Designing a nanobody against a PRC-barrel domain-containing protein

A phenylalanine, set beside an aspartate on a β-strand, is the landmark of this site on a PRC-barrel domain-containing protein. The binder is a nanobody of 121 residues, numbered sequentially along its chain. All structures and outcomes here are model predictions, untested by experiment.

Target sequence: MRNHMKTTFGQEILTRKVVDAAGDLLGHLADFSVDMDTGDIVAILVVTESGLDPNELPWPTTDGLLAIPVEEVATIGSVIELSS

Starting nanobody: QVQLVESGGGLVQAGGSLRLSCAASGYTDSINVIGWFRQAPGKEREGVAAMIWISGRPLYADSVKGRFTISRDKGKNTVYLQMDSLKPEDTATYYCAARRGLGSISGGAQWGQGTQVTVSS

A model of the two together, with the target as the first chain:
């Protein structure tokens, strides 16, 4: 990756890390849940880090992805940090 | 800093088709969702179709499923709404909107100017 200048659409978009308030890696951003009536993003959908069981985390899953309410997000940048 | 330009609206008879286009320019890297909303007189603006930018996954309002198709032209930052089997109740001003960041529309949404779609019986 570091020595390659080309990227694919899905790989570049899906590499953003999601960490908890302690800075521990939870996984990476895969998708969003959207309320179609308002257009609001209501949750981020996260592919959990290898070795983490999403069922042992405090958030439900949607189609196998960890569904973290947007209210739990503290900052969004190159890394997404949760408030808890 | 994101600009959205809609095109493709017009007058069409019931059962007909139109294709709307929304070209996004400027700082598009921060767009998380882009899609189409519509507003008829006396009604609240409602979502029609959206594309999740990072996954390419389409979303549709129940009222348009099976009739409307959202798509994206790879490399052009352009989103399309193919509208088939149009009904008079589809008459509305259609807006392209792009959501930057998270949360409410007012917190990060950018809106186009709107394009009129009128479906006559």

Swaps are always in the binder, and carry forward only when a variant becomes the best design so far.

1. Problem: Binder Arg99 in CDR3 forms a salt bridge with target Asp40, hydrogen-bonds to the Gly39 backbone and touches Ile41. Binder Leu102 nestles among target Phe32, Ile41, Ile44, Val70, Val73 and Ile76. Rate Arg99→Ala with Leu102→Asn: helps, hurts or neutral? Solution: It hurts predicted binding, and no reliable pose emerges. Alanine cannot form the salt bridge, and a polar amide probably suits the greasy pocket poorly.

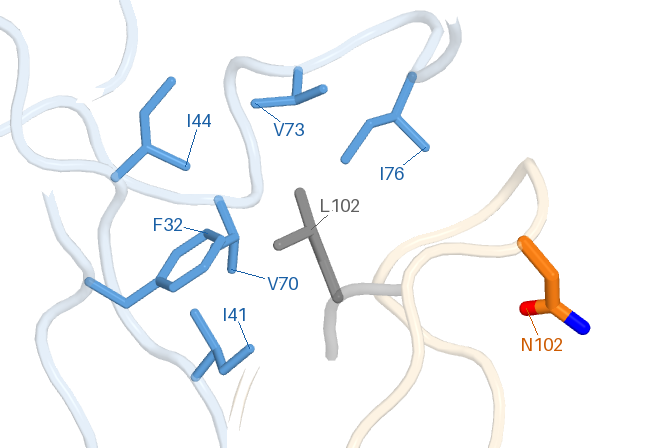
Leu102→Asn overlaid on the earlier pose near target Phe32, Ile44 and Ile76, with the old side chain gray, the new one orange and target residues blue. In every panel, a dashed line is a polar contact in that particular model; the text follows the consensus of the predictions, so the two can differ.

2. Problem: Binder Ile54 in CDR2 rests against target Leu29 and Phe32, while binder Leu102 fills the hydrophobic pocket. True or false: Ile54→Met with Leu102→Asp strengthens predicted binding. Solution: False; it weakens, and the placement is uncertain. Methionine stays nonpolar, so the cost of burying aspartate's charge is the likelier cause.

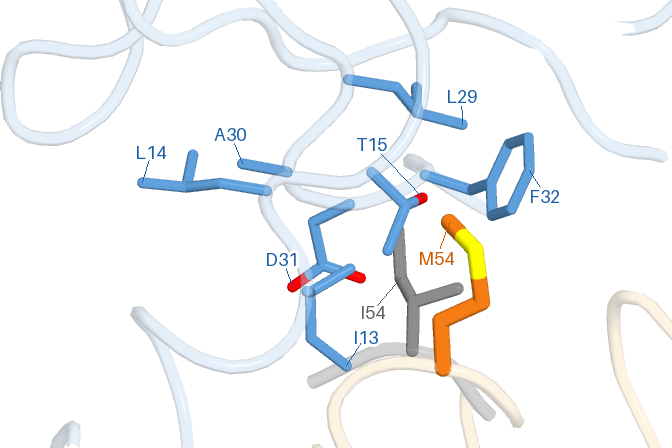
Ile54→Met near target Leu14, Leu29 and Phe32.

3. Problem: In CDR2, binder Ile52 contacts target Phe32 and Val34, and binder Arg57 pairs with target Asp31 and hydrogen-bonds to the Phe32 backbone. Binder Ser104 grazes target Asp40, and binder Ile105 has no lasting contact. Would Ile52→Arg, Arg57→Ser, Ser104→Thr and Ile105→Phe leave binding unaffected? Solution: No, predicted binding drops sharply, with no dependable pose. Plausibly, charge is unwelcome on the nonpolar patch and serine is too short to reach target Asp31.

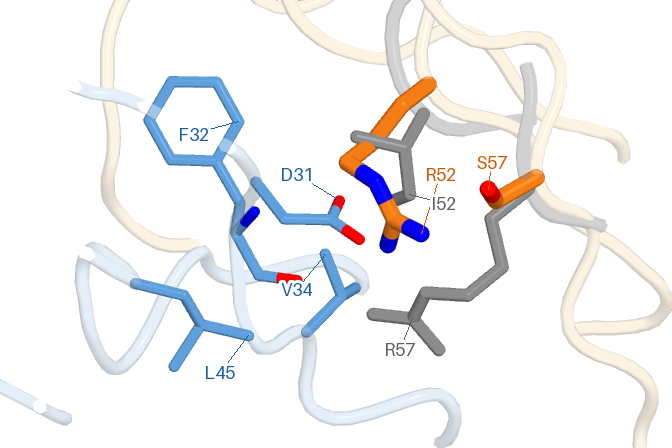
Ile52→Arg and Arg57→Ser overlaid on the earlier pose near target Asp31, Phe32 and Val34.

4. Problem: Binder Ser55 hydrogen-bonds to target Asp31, binder Arg57 and Arg99 hold the salt bridges, and binder Gly103 brushes target Asp40 and Ile41. Is the nanobody a worse binder after Ser55→Val, Arg57→Pro, Arg99→Lys and Gly103→Thr? Solution: Yes, it is predicted to bind worse, and its position is unresolved. Lysine keeps one positive charge, but valine and proline cannot donate side-chain hydrogen bonds to target Asp31, which may matter.

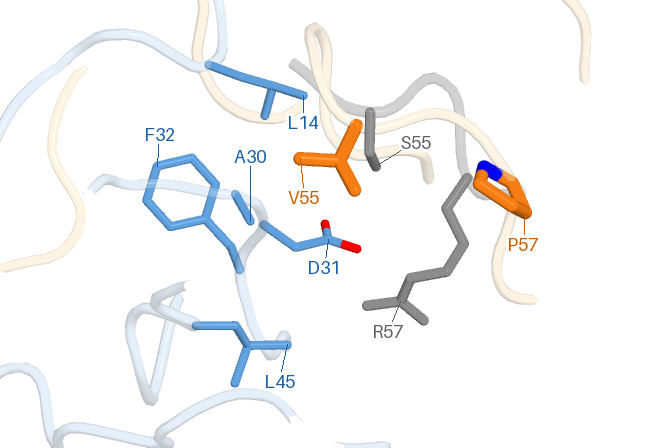
Arg57→Pro and Ser55→Val overlaid on the earlier pose near target Asp31 and Phe32.

5. Problem: Binder Asn32 in CDR1 lies against target Phe32, and binder Leu59 in CDR2 covers target Val34 and Met36. Rate Asn32→Asp with Leu59→Pro: helps, hurts or neutral? Solution: It hurts, by prediction, and no convincing complex forms. Aspartate brings charge to a nonpolar surface, while proline could distort the binder's strand.

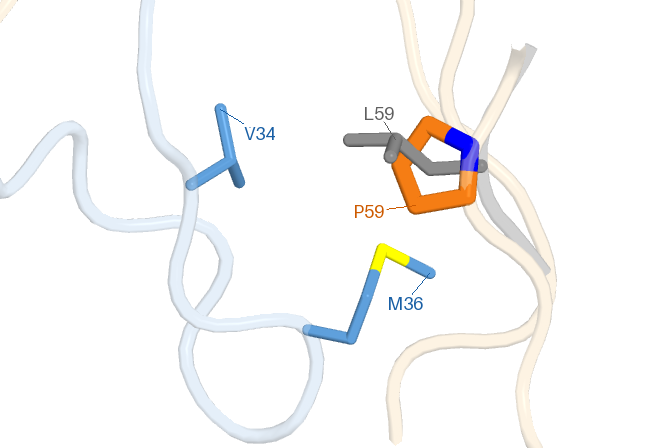
Leu59→Pro overlaid on the earlier pose near target Val34 and Met36.

6. Problem: Binder Asn32 and Ile52 both touch target Phe32, binder Arg57 engages target Asp31, and binder Ser104 skims target Asp40. True or false: Asn32→Gln, Ile52→Gln, Arg57→Gly and Ser104→Glu strengthen binding. Solution: False; predicted binding is much weaker, without a trustworthy pose. Giving up hydrophobic contact and a salt bridge together is a likely explanation, and glutamate may also repel target Asp40.

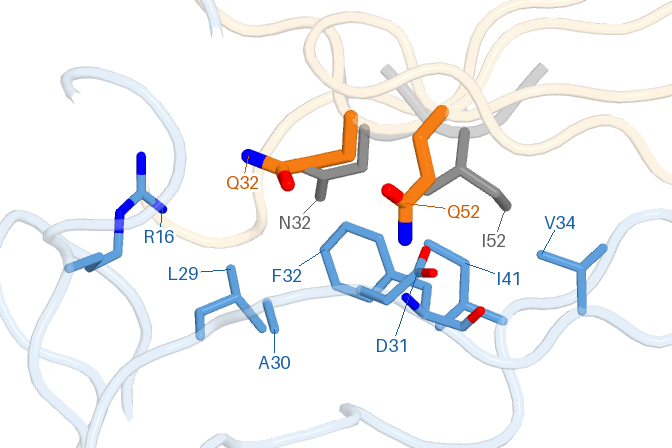
Ile52→Gln and Asn32→Gln overlaid on the earlier pose near target Phe32, Val34 and Ile41.

7. Problem: Binder Asn32 meets target Phe32, and binder Ala50 in CDR2 meets target Met36. Would Asn32→Leu with Ala50→Pro leave binding unaffected? Solution: No, predicted binding rises, making this the best design so far. Leucine reaches target Phe9 and Ile41 as well as Phe32, and proline keeps the Met36 contact. Binder Ile54 picks up target Gly10, while binder Ser55 loses its hydrogen bond. Wider nonpolar contact probably helps, though the swaps' shares cannot be separated.

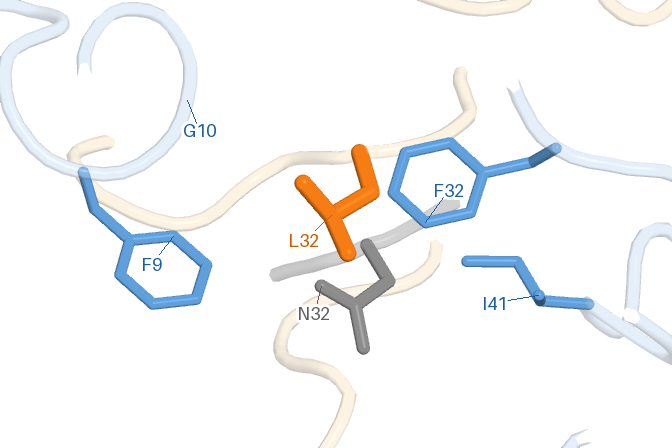
Asn32→Leu near target Phe9, Phe32 and Ile41.

8. Problem: Binder Pro50 touches target Met36, binder Ile52 and Arg57 grip the strand around target Phe32, and binder Ile105 grazes target Val70. Is binding worse after Pro50→Ala, Ile52→Arg, Arg57→Thr and Ile105→Phe? Solution: Yes, the prediction is worse, and the docking is unclear. As in variant 3, an arginine placed at binder position 52 apparently cannot make up for the one removed from 57.

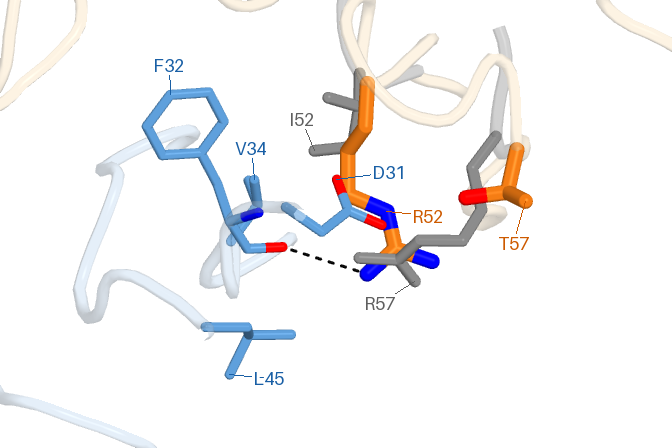
Ile52→Arg and Arg57→Thr near target Asp31, Phe32 and Val34.

9. Problem: Binder Arg99 now hydrogen-bonds to the target Thr38 backbone, lies along Gly39 and pairs with Asp40. Binder Leu102 remains in its pocket. Rate Arg99→Tyr with Leu102→Val: helps, hurts or neutral? Solution: It hurts modelled binding, and no pose is secure. Tyrosine lacks the positive charge, and the smaller valine may underfill the pocket.

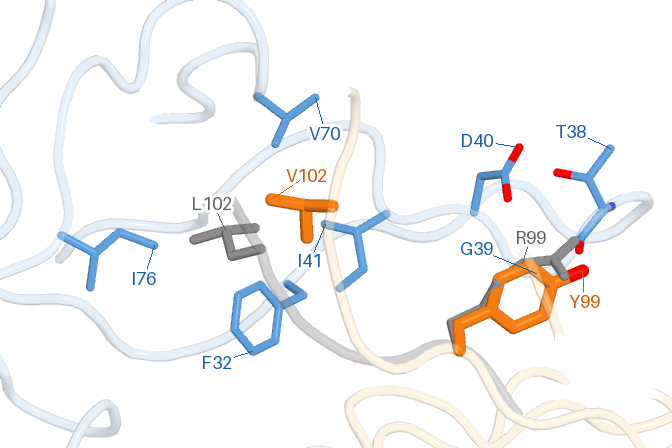
Leu102→Val and Arg99→Tyr overlaid on the earlier pose near target Phe32, Asp40 and Ile76.

10. Problem: Binder Ile52 contacts target Phe32 and Val34, and binder Leu59 contacts target Val34 and Met36. Binder Gly103 has no stable partner, and binder Ile105 just reaches target Val70. True or false: Ile52→Phe, Leu59→Ile, Gly103→Asp and Ile105→Arg strengthen binding. Solution: False; computed binding weakens. The pose moves, binder Phe52 adds target Asp31, and binder Ile59 keeps only Met36. Neither new charge finds a steady partner. Binder Gly47 gains a backbone hydrogen bond with target Met36, but binder Ile54 loses target Leu14. The bulky ring may be pushing the interface out of register.

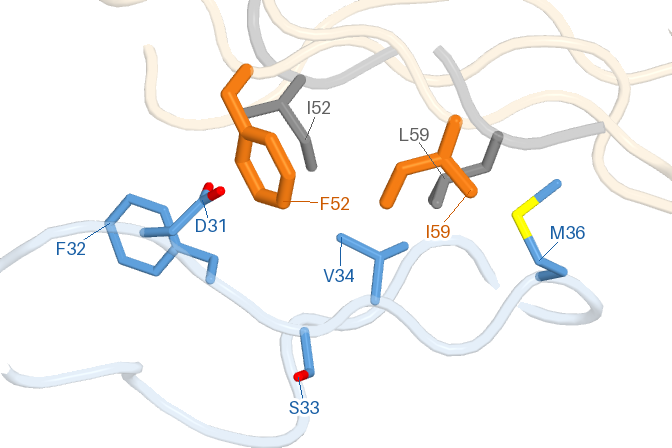
Ile52→Phe and Leu59→Ile near target Phe32, Val34 and Met36.

11. Problem: Binder Pro50 sits against target Met36, and binder Arg57 binds target Asp31 and the Phe32 backbone. Would Pro50→Ala with Arg57→Thr leave binding unaffected? Solution: No, predicted binding drops. Alanine only brushes target Met36, and threonine only brushes Asp31. Hydrogen bonds appear from binder Trp53 to the target Phe9 backbone and from binder Ser55 to target Asp31, but they seem not to repay the lost salt bridge and packing.

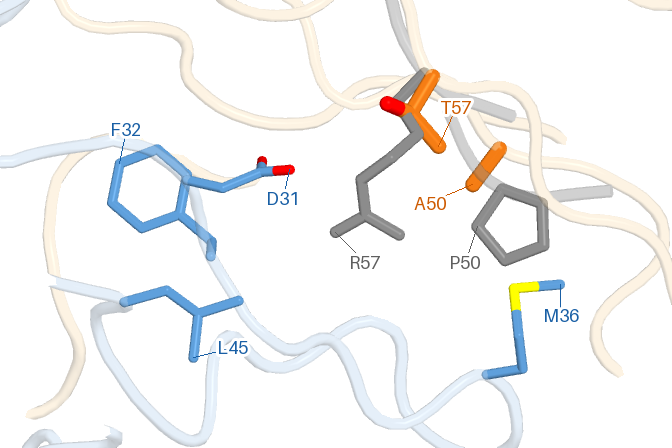
Arg57→Thr and Pro50→Ala near target Asp31, Phe32 and Met36.

12. Problem: Binder Asp29 in CDR1 skims target Thr7, Phe9 and Gly10, and binder Leu32 contacts target Phe9, Phe32 and Ile41. Binder Ile52 and Leu59 share target Val34. Is binding worse after Asp29→Tyr, Leu32→Glu, Ile52→Val and Leu59→Ile? Solution: Yes, it is predicted to be worse. In a shifted pose, tyrosine finds no lasting contact, glutamate lets go of target Phe9, and valine loses target Val34. Binder Ile59 keeps leucine's partners, binder Ile54 trades target Gly10 for Leu29, and binder Ser55 bonds to target Asp31. Thinner hydrophobic cover is the probable cost.

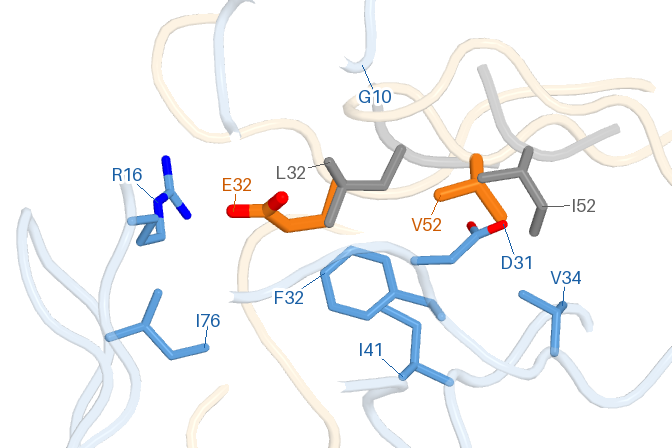
Leu32→Glu and Ile52→Val near target Phe32, Val34 and Ile41.

13. Problem: Binder Ile54 contacts target Gly10, Leu14 and Phe32, and binder Leu102 occupies the pocket. Binder Ser55 and Ile105 only graze target Asp31 and Val70, respectively. Rate Ile54→Tyr, Ser55→Leu, Leu102→Ile and Ile105→Tyr: helps, hurts or neutral? Solution: The set helps predicted binding greatly and becomes the best design so far. Binder Tyr54 lies against target Gly10 and Gln11, binder Leu55 covers target Leu14 and Asp31, and binder Ile102 stays in the pocket, minus target Ile41. Binder Tyr105 rests on target Thr75 and Ile76 and hydrogen-bonds to the Ile76 backbone. Binder Asp29 gains target Thr8, while binder Ile52 loses target Val34. Turning marginal contacts into substantial ones probably drives the gain, though no swap is isolated.

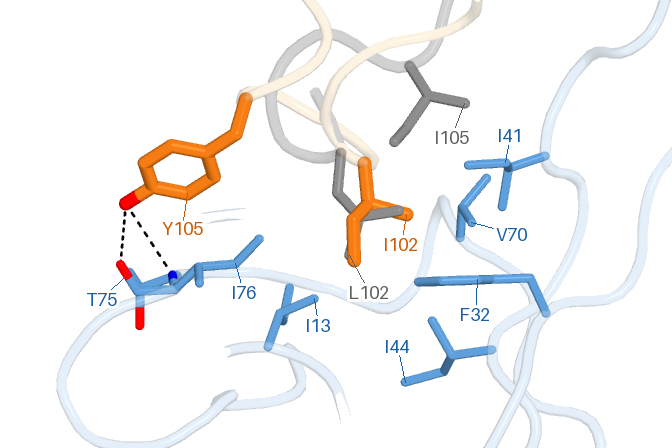
Leu102→Ile and Ile105→Tyr near target Phe32, Val70, Thr75 and Ile76.

14. Problem: Binder Ser30 in CDR1 lightly touches target Phe9, and binder Gly107 in CDR3 has no steady partner. True or false: Ser30→Ala with Gly107→Arg strengthens binding. Solution: True, predicted binding improves, and both swaps enter the best design so far. Alanine settles against target Phe9, binder Tyr54 gains target Leu14, and binder Asp29 loses target Thr8. A methyl group may suit the ring better than a hydroxyl. Arginine makes no lasting contact, so the contacts cannot explain any part it plays.

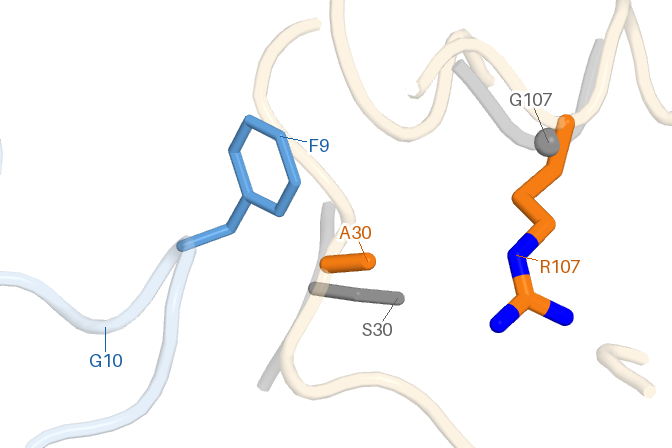
Ser30→Ala and Gly107→Arg, with target Phe9 and Gly10.

15. Problem: Binder Leu32 touches target Phe9, Phe32 and Ile41, and binder Val33 touches target Val34 and Ile41. Binder Tyr54 hydrogen-bonds to the target Phe9 backbone and covers Gly10, Gln11 and Leu14, while binder Arg99 pairs with target Asp40. Would Leu32→Asn, Val33→Phe, Tyr54→Ser and Arg99→Ser leave binding unaffected? Solution: No, predicted binding falls steeply, and no credible pose remains. Small polar residues probably surrender packing and a salt bridge, and phenylalanine may crowd valine's space.

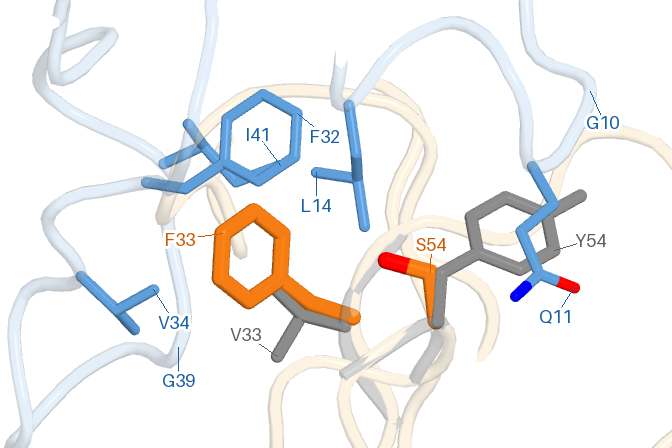
Tyr54→Ser and Val33→Phe overlaid on the earlier pose near target Gln11, Leu14, Val34 and Ile41.

16. Problem: Binder Arg99 holds the target loop from Thr38 to Asp40, and binder Ile102 now contacts target Ile41, Val70 and Ile76. Is binding worse after Arg99→Ser with Ile102→Leu? Solution: Yes, it is expected to be worse. Serine makes only a hydrogen bond to the target Gly39 backbone, and leucine trades target Val70 for Phe32 and Ile44. Binder Asp29 gains contacts with target Thr8 and Gly10, and binder Leu32 moves from target Phe9 to Gly10. Binder Tyr54 loses target Leu14, and binder Lys74 loses its hydrogen bond to target Gln11. Since leucine still fills the pocket, the missing salt bridge is the likelier cause.

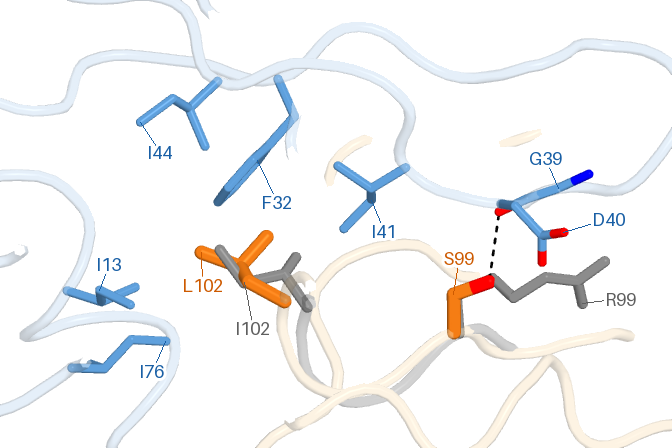
Ile102→Leu and Arg99→Ser near target Phe32, Gly39, Asp40 and Ile76.

The best design overall is variant 14, which also carries the swaps of variants 7 and 13. It is predicted to bind far better than the start, with a confidently modelled interface.

Final nanobody: QVQLVESGGGLVQAGGSLRLSCAASGYTDAILVIGWFRQAPGKEREGVAPMIWYLGRPLYADSVKGRFTISRDKGKNTVYLQMDSLKPEDTATYYCAARRGIGSYSRGAQWGQGTQVTVSS

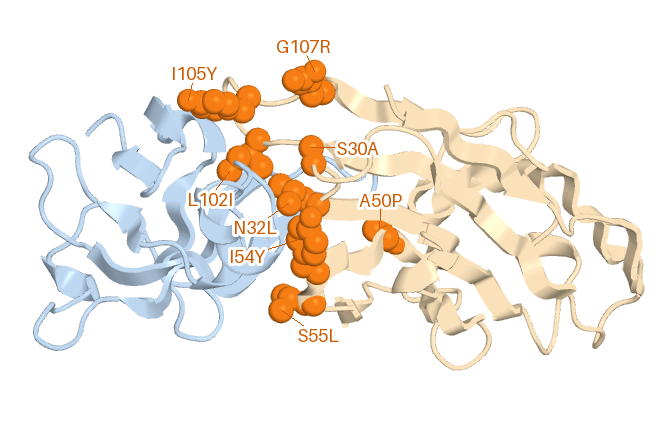
The final complex, with the target pale blue, the binder pale orange and side chains that differ from the start as orange spheres.

The predictions favor a hydrophobic center. Binder Leu32, Val33 and Ile52 cover the surface formed by target Phe9, Phe32, Val34 and Ile41, while binder Ile102 sits among target Ile41, Val70 and Ile76. Binder Phe37 meets target Thr38 and Gly39, and binder Pro50 and Leu59 meet target Met36 and Val34, respectively. Around this center, the predictions favor arginines at binder positions 57 and 99, facing target Asp31 and Asp40. At the rim they favor tyrosines at binder 54 and 105, which combine packing with hydrogen bonds to the target backbone, and nonpolar Ala30 and Leu55 against target Phe9 and Leu14, respectively.

They disfavor polar or charged side chains at binder 32, 52 and 102, a change of size at 52, shrinking 102, and replacing Leu59 or either salt-bridging arginine. Every variant combines swaps, so these preferences are inferred from recurring patterns.